# Shaping a minibinder against a head morphogenesis protein

The target is a head morphogenesis protein, or possibly one domain of it: MNGPTMCHTRGDSFVVQGRVSQDGIPVDITDWVIRSQVRNGSEVVAELVISMTDATKGLYRAEALDTTNWPLVTLDIDIHYAMPGGYKYTTPTGKVAVKPGGYYAP

The starting binder has 75 residues: QLLSLLLDAPESTLDITNEFLTPDGVQRIPFNLKFINEKKKGKKKRKVRVSYKTYYYKKDENGNLVLEGEEEEEQ

Predicted complex (target, then binder):
Amino acid sequence: MNGPTMCHTRGDSFVVQGRVSQDGIPVDITDWVIRSQVRNGSEVVAELVISMTDATKGLYRAEALDTTNWPLVTLDIDIHYAMPGGYKYTTPTGKVAVKPGGYYAP
Amino acid sequence: QLLSLLLDAPESTLDITNEFLTPDGVQRIPFNLKFINEKKKGKKKRKVRVSYKTYYYKKDENGNLVLEGEEEEEQ
Repeated sequence: MNGPTMCHTRGDSFVVQGRVSQDGIPVDITDWVIRSQVRNGSEVVAELVISMTDATKGLYRAEALDTTNWPLVTLDIDIHYAMPGGYKYTTPTGKVAVKPGGYYAP
Repeated sequence: QLLSLLLDAPESTLDITNEFLTPDGVQRIPFNLKFINEKKKGKKKRKVRVSYKTYYYKKDENGNLVLEGEEEEEQ
């Protein structure tokens, strides 16, 4: 089981907000390299844009601002962390069910 | 650094919580890295056990986040 499936409306911004702590204490992630992809099988649909909202408190954001071109299928998402000391870890694969939107872009 | 202390301890947990922001709620997925330092045959060995427990929260009529479900998975 890959965890709960989130629903995403195609065309909306897709936003993940992350927080890192160690035994309940915020971790300074300034020197971490964080990357995230949204994929349809082996095809990369998006590389999420990573920003540090408050790195000294372990806060970051991963986002795709315009998802107009996302296919209407369930996509895979994971987040990769490269930490000081050479440690690298990837979250379990999450699922994003992309639903049609009703918007009209001017 | 707290991360270096985690790697030196017999056991510690690094928690990474990711929130997926939606118009009607938040889906919160904690991701846990449990670092276990073992000693076998006179030599230290480090294992990392990856597990996560996923919490799905939905806003109620008052705007409060209410736990709707959870799932647990280990590797």

The site spans several target strands and adjoining loops. The binder's first strand pairs with the backbone of target Q17, R19 and S21, while its helix and other strands contact the surrounding surface. All structures and binding outcomes here are computer predictions, not measurements. Each variant is built on, and compared with, the best design so far, the incumbent.

## The binder's sheet and helix

F20L shrinks a first-strand residue that rests against target M6, F14 and V16. Predicted affinity is essentially unchanged, so the incumbent stays. Leucine keeps M6 and F14 but loses V16, suggesting that this spot can do without a ring.

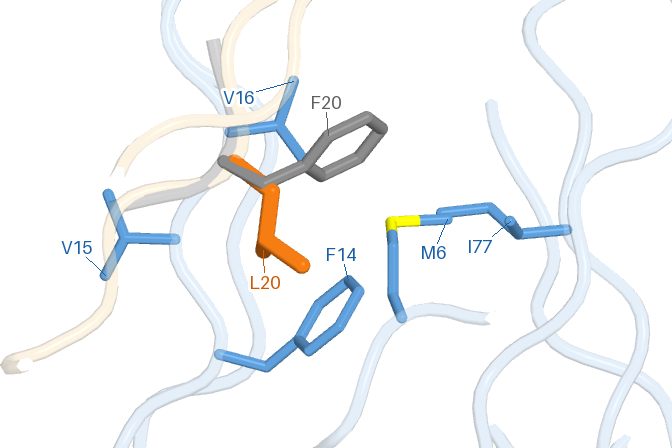
Binder mutation F20L near target M6, F14 and V16, with the old side chain gray, the new one orange and target residues blue. Here and below, any dashes link polar atoms that lie close in one sampled model; only those that persist from model to model count as bonds in the text.

On the same strand, I16D replaces an isoleucine nestled against target V20, W32 and Y81. The variant ranks worse and is dropped. It has no reliable modelled pose, but burying a charge in this hydrophobic patch is probably costly.

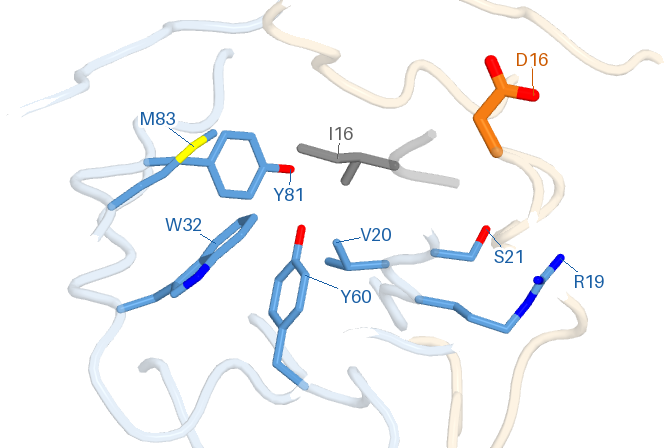
I16D laid onto the earlier design's pose, near target V20, W32 and Y81.

F35D removes a second-strand ring that lies against target Y89. This variant is expected to be a weaker binder. Its placement is uncertain, though a small, charged aspartate would plausibly be a poor partner for a tyrosine ring.

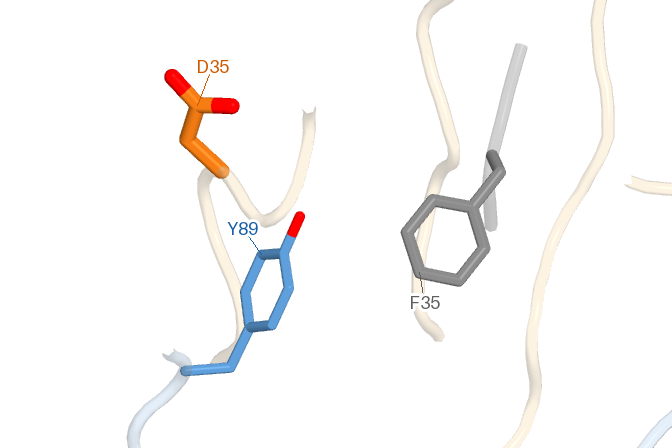
F35D laid onto the earlier design's pose, beside target Y89.

In the helix, L3F enlarges a residue touching target M83. The ranking holds steady, and leucine stays. Phenylalanine meets the same methionine, so the extra bulk seems to add little.

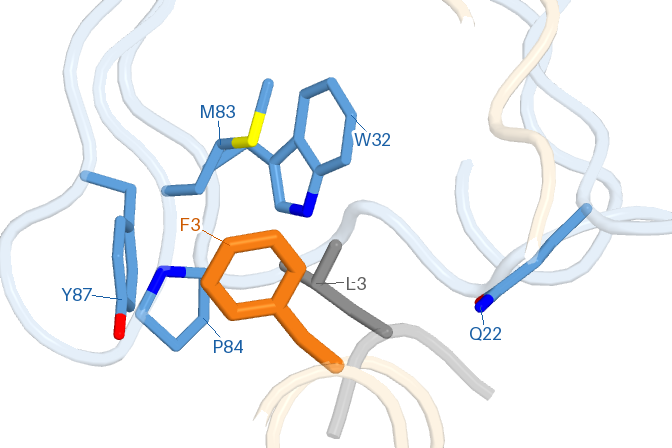
L3F near target M83, P84 and Y87.

L14F puts a ring on the first strand, where leucine contacts target V20, W32 and M83. Predicted affinity decreases. No dependable pose emerges, but the ring may be too bulky for the space.

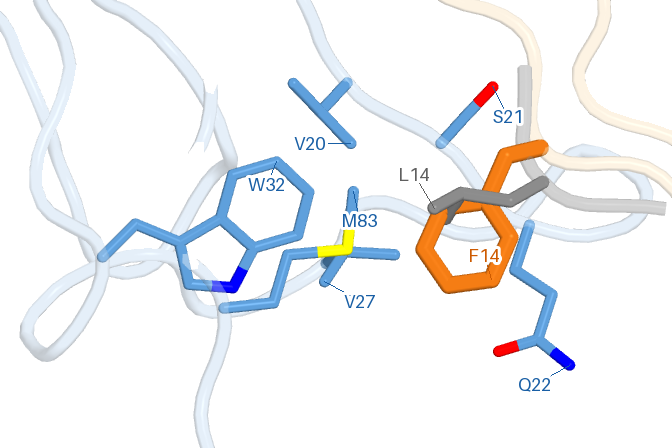
L14F near target V20, W32 and M83.

L3R swaps the helix leucine beside target M83 for a charged residue. The variant ranks about level and is not kept. Arginine finds no consistent partner on the target, which suggests that the M83 contact here is dispensable.

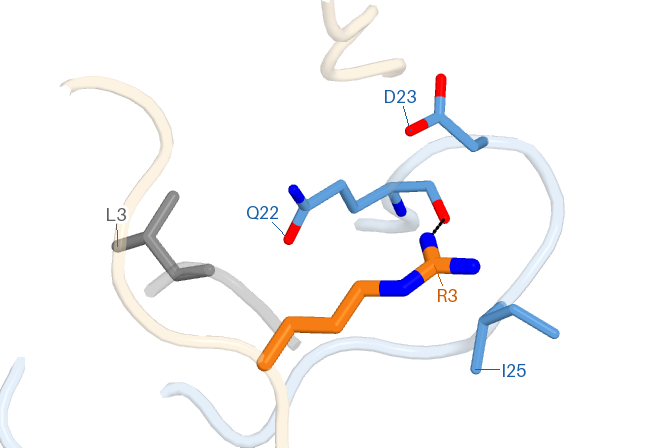
L3R near target Q22, D23 and I25, with the old binder laid onto the new pose.

## The target's N-terminus and the paired strand

On the binder's fourth strand, E73Y replaces a glutamate that leans on target M1. There is no clear predicted change, and the incumbent remains. Tyrosine only grazes M1 and N2, apparently too lightly to matter.

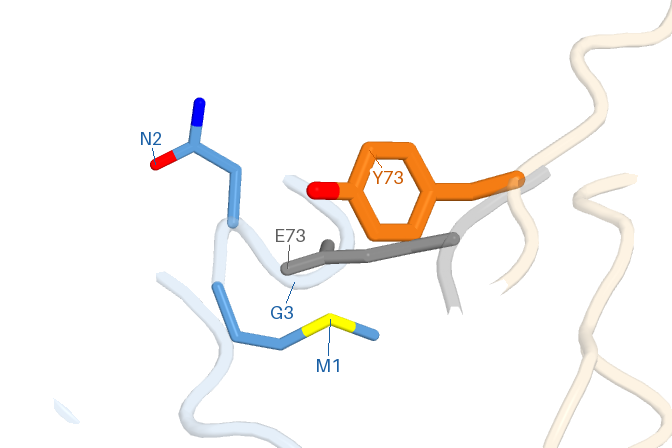
E73Y near target M1, N2 and G3.

E19I alters a first-strand residue whose backbone hydrogen-bonds to that of target Q17. The result is a predicted loss, with no trustworthy pose. Isoleucine normally suits strands and can make the same backbone bond, so the cause is unclear.

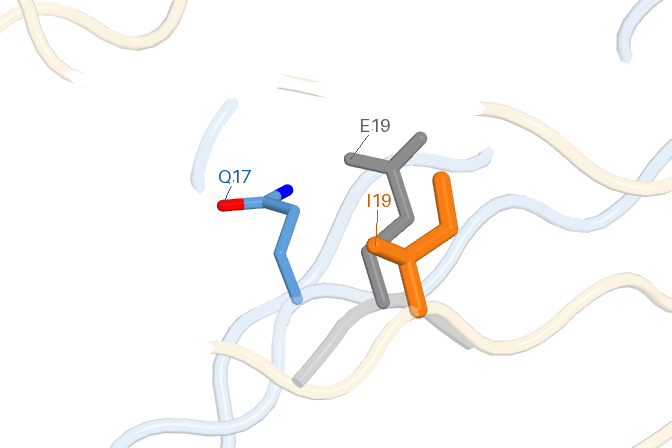
E19I beside target Q17.

L14P introduces proline at the leucine facing target V20, W32 and M83. It ranks worse and cannot be placed with confidence. Proline lacks a backbone NH and likely distorts the pairing strand, besides giving up leucine's reach.

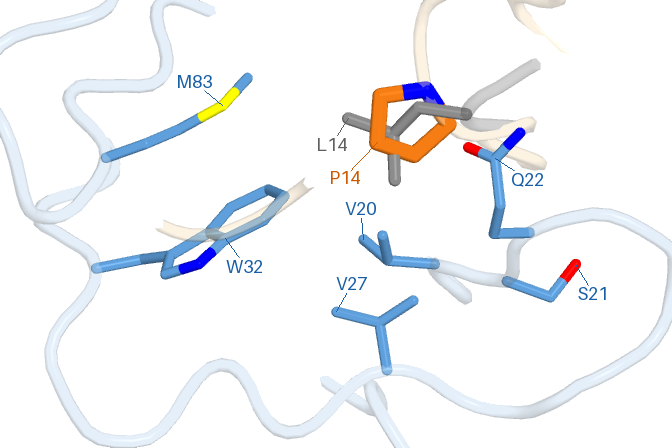
L14P near target V20, W32 and M83.

Q27H changes a second-strand glutamine that brushes target P4, T5 and M6. The ranking is much the same, and glutamine is retained. Because the variant's pose is uncertain, this says little about how histidine fits.

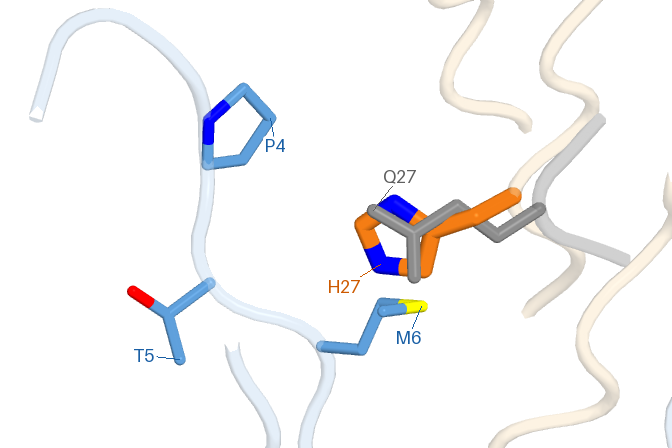
Q27H near target P4, T5 and M6.

F20H puts a smaller, more polar ring in place of the phenylalanine on target M6, F14 and V16. Predicted affinity increases, and this variant becomes the incumbent. Histidine keeps M6 and F14. Elsewhere, binder L21 gains contact with target Q17, while binder L14, F31 and F35 lose target W32, T90 and Y89, respectively. Leucine at position 20 touched the same two residues without a predicted gain, so histidine's shape or polarity may matter, though the contacts do not show how.

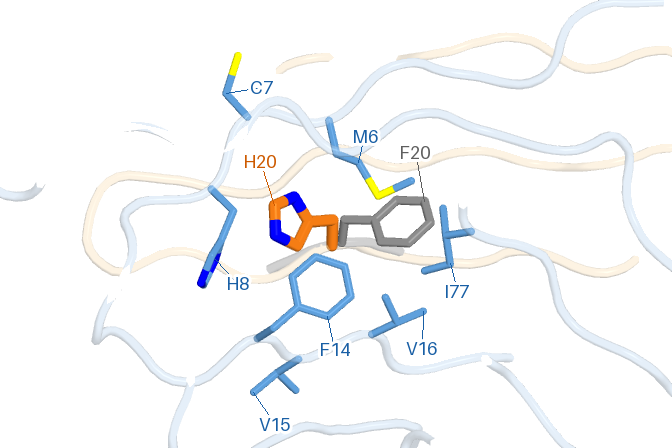
F20H near target M6, F14 and V16.

E73H replaces the fourth-strand glutamate, which now only skims target M1 and N2. The variant is expected to be a stronger binder and is carried forward. Histidine makes just a faint contact with M1. Since tyrosine also removed the charge, with no predicted benefit in the earlier design, the gain has no obvious explanation.

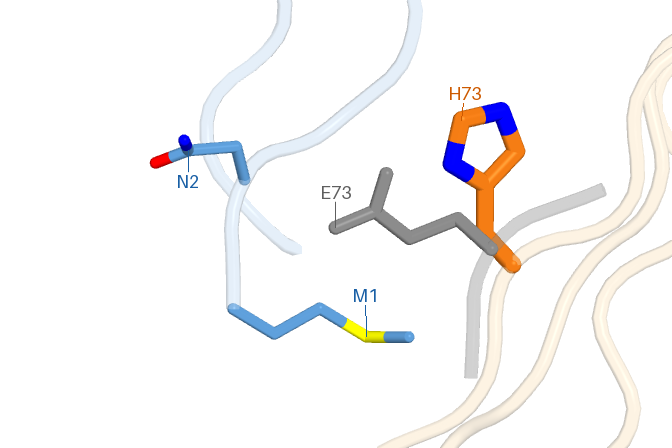
E73H near target M1 and N2.

I29V trims one carbon from a second-strand residue resting on target P4. It ranks far worse and is discarded. Valine still touches P4, so the contacts do not account for so large a drop. The missing carbon may support a snug fit or the binder's own fold.

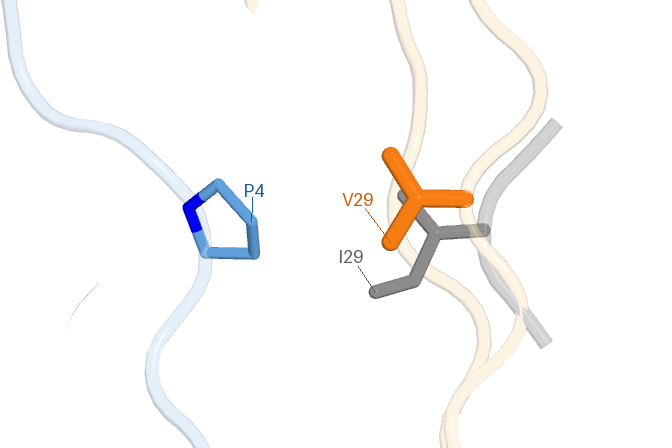
I29V beside target P4.

H20Y enlarges the histidine that sits against target M6 and F14. Predicted affinity decreases, so histidine stays. Tyrosine also reaches V16, but binder E19 loses a hydrogen bond to target Q17, and binder L21 loses its contact there. The larger ring may nudge the strand out of its preferred position.

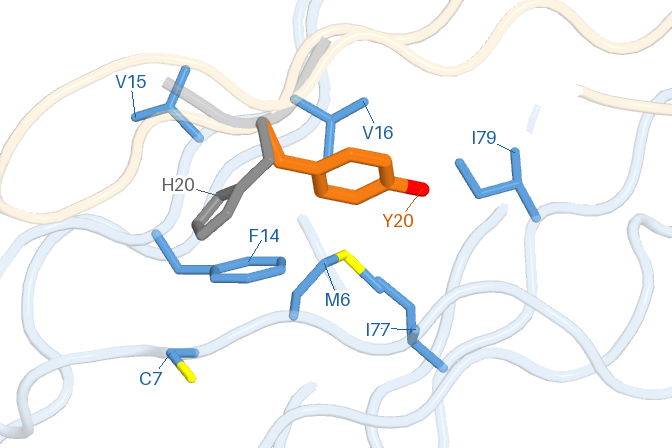
H20Y near target M6, F14 and V16.

## Around target V16, Q17 and M1

N18L replaces a first-strand asparagine that touches target V16 and hydrogen-bonds to target Y60 and Y81. The variant ranks better and takes over as the incumbent. Leucine gives up both hydrogen bonds, keeps V16 and reaches I79. Burying a nonpolar side chain here probably outweighs the lost bonds, which partly just repaid the cost of stripping water from asparagine.

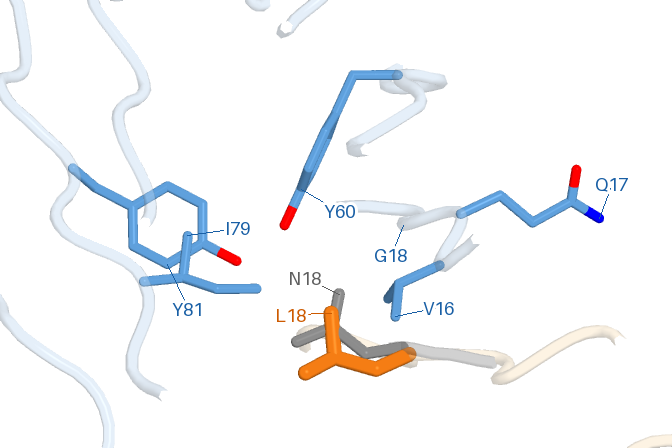
N18L among target V16, Y60, I79 and Y81.

E19F replaces the glutamate that now bonds to target Q17 through both backbone and side chain. Predicted affinity holds level, and the mutation is not adopted. The backbone bond survives, and the ring lies against Q17, perhaps offsetting the lost side-chain bond.

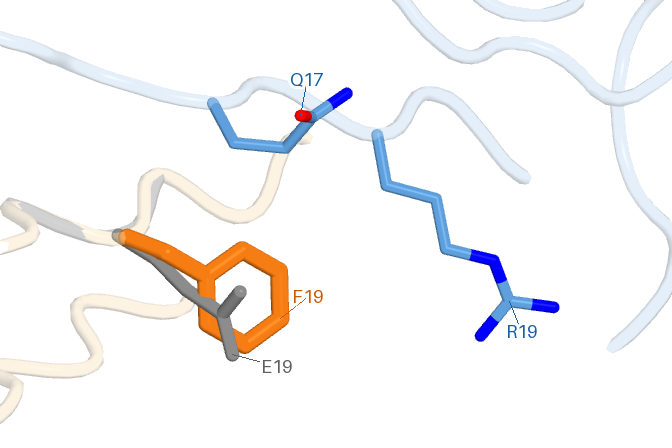
E19F near target Q17 and R19.

On the third strand, S51Y enlarges a serine in glancing contact with target M1. This brings a predicted loss, so serine remains. Tyrosine makes no lasting contact with the target, and the contacts leave the loss unexplained.

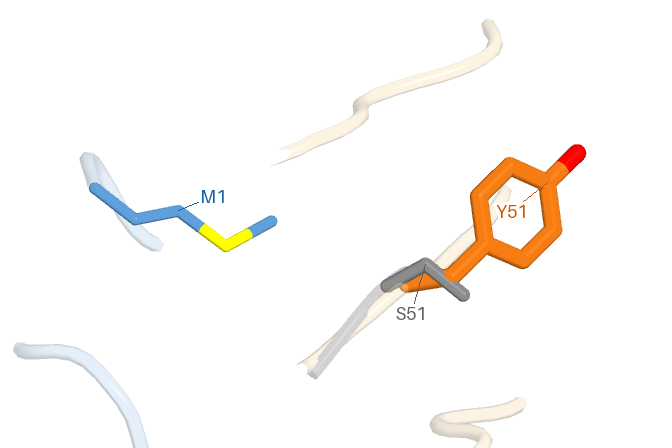
S51Y beside target M1.

E19L offers target Q17 a leucine in place of the hydrogen-bonding glutamate. The variant ranks about the same, leaving the incumbent in place. Like phenylalanine, leucine preserves the backbone bond and rests against Q17. Isoleucine's poorer ranking might reflect its branching next to the backbone, but it was tried in an earlier design.

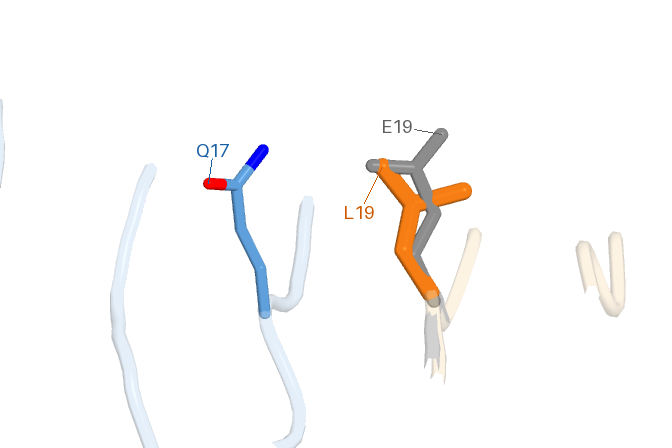
E19L beside target Q17.

## What the target wants

The best design combines N18L, F20H and E73H, and is expected to be a much stronger binder than the starting one: QLLSLLLDAPESTLDITLEHLTPDGVQRIPFNLKFINEKKKGKKKRKVRVSYKTYYYKKDENGNLVLEGEEEHEQ

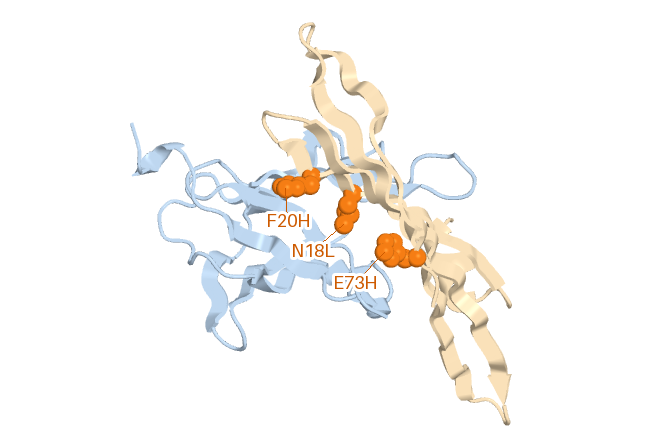
The final complex, with the target pale blue, the binder pale orange and the side chains that differ from the start as orange spheres.

The predictions favor an unbroken first strand, in which binder positions 15, 17, 19 and 21 pair with the backbone of target S21, R19, Q17 and V15. Between them, they favor aliphatic side chains: leucine at 14 against target V20, isoleucine at 16 against V20 and Y81, and leucine at 18 against V16 and I79. At 20, facing target M6 and F14, histidine is preferred to phenylalanine or tyrosine.

On the second strand, the predictions favor keeping isoleucine at 29 against target P4 and phenylalanine at 35, which ends up against target Y87. Histidine at 73 is favored for reasons that remain unclear. Position 3 appears tolerant, and 19 accepts glutamate, leucine or phenylalanine.

The predicted losses argue against aspartate at 16 or 35, phenylalanine or proline at 14, isoleucine at 19, tyrosine at 20 or 51 and, especially, valine at 29.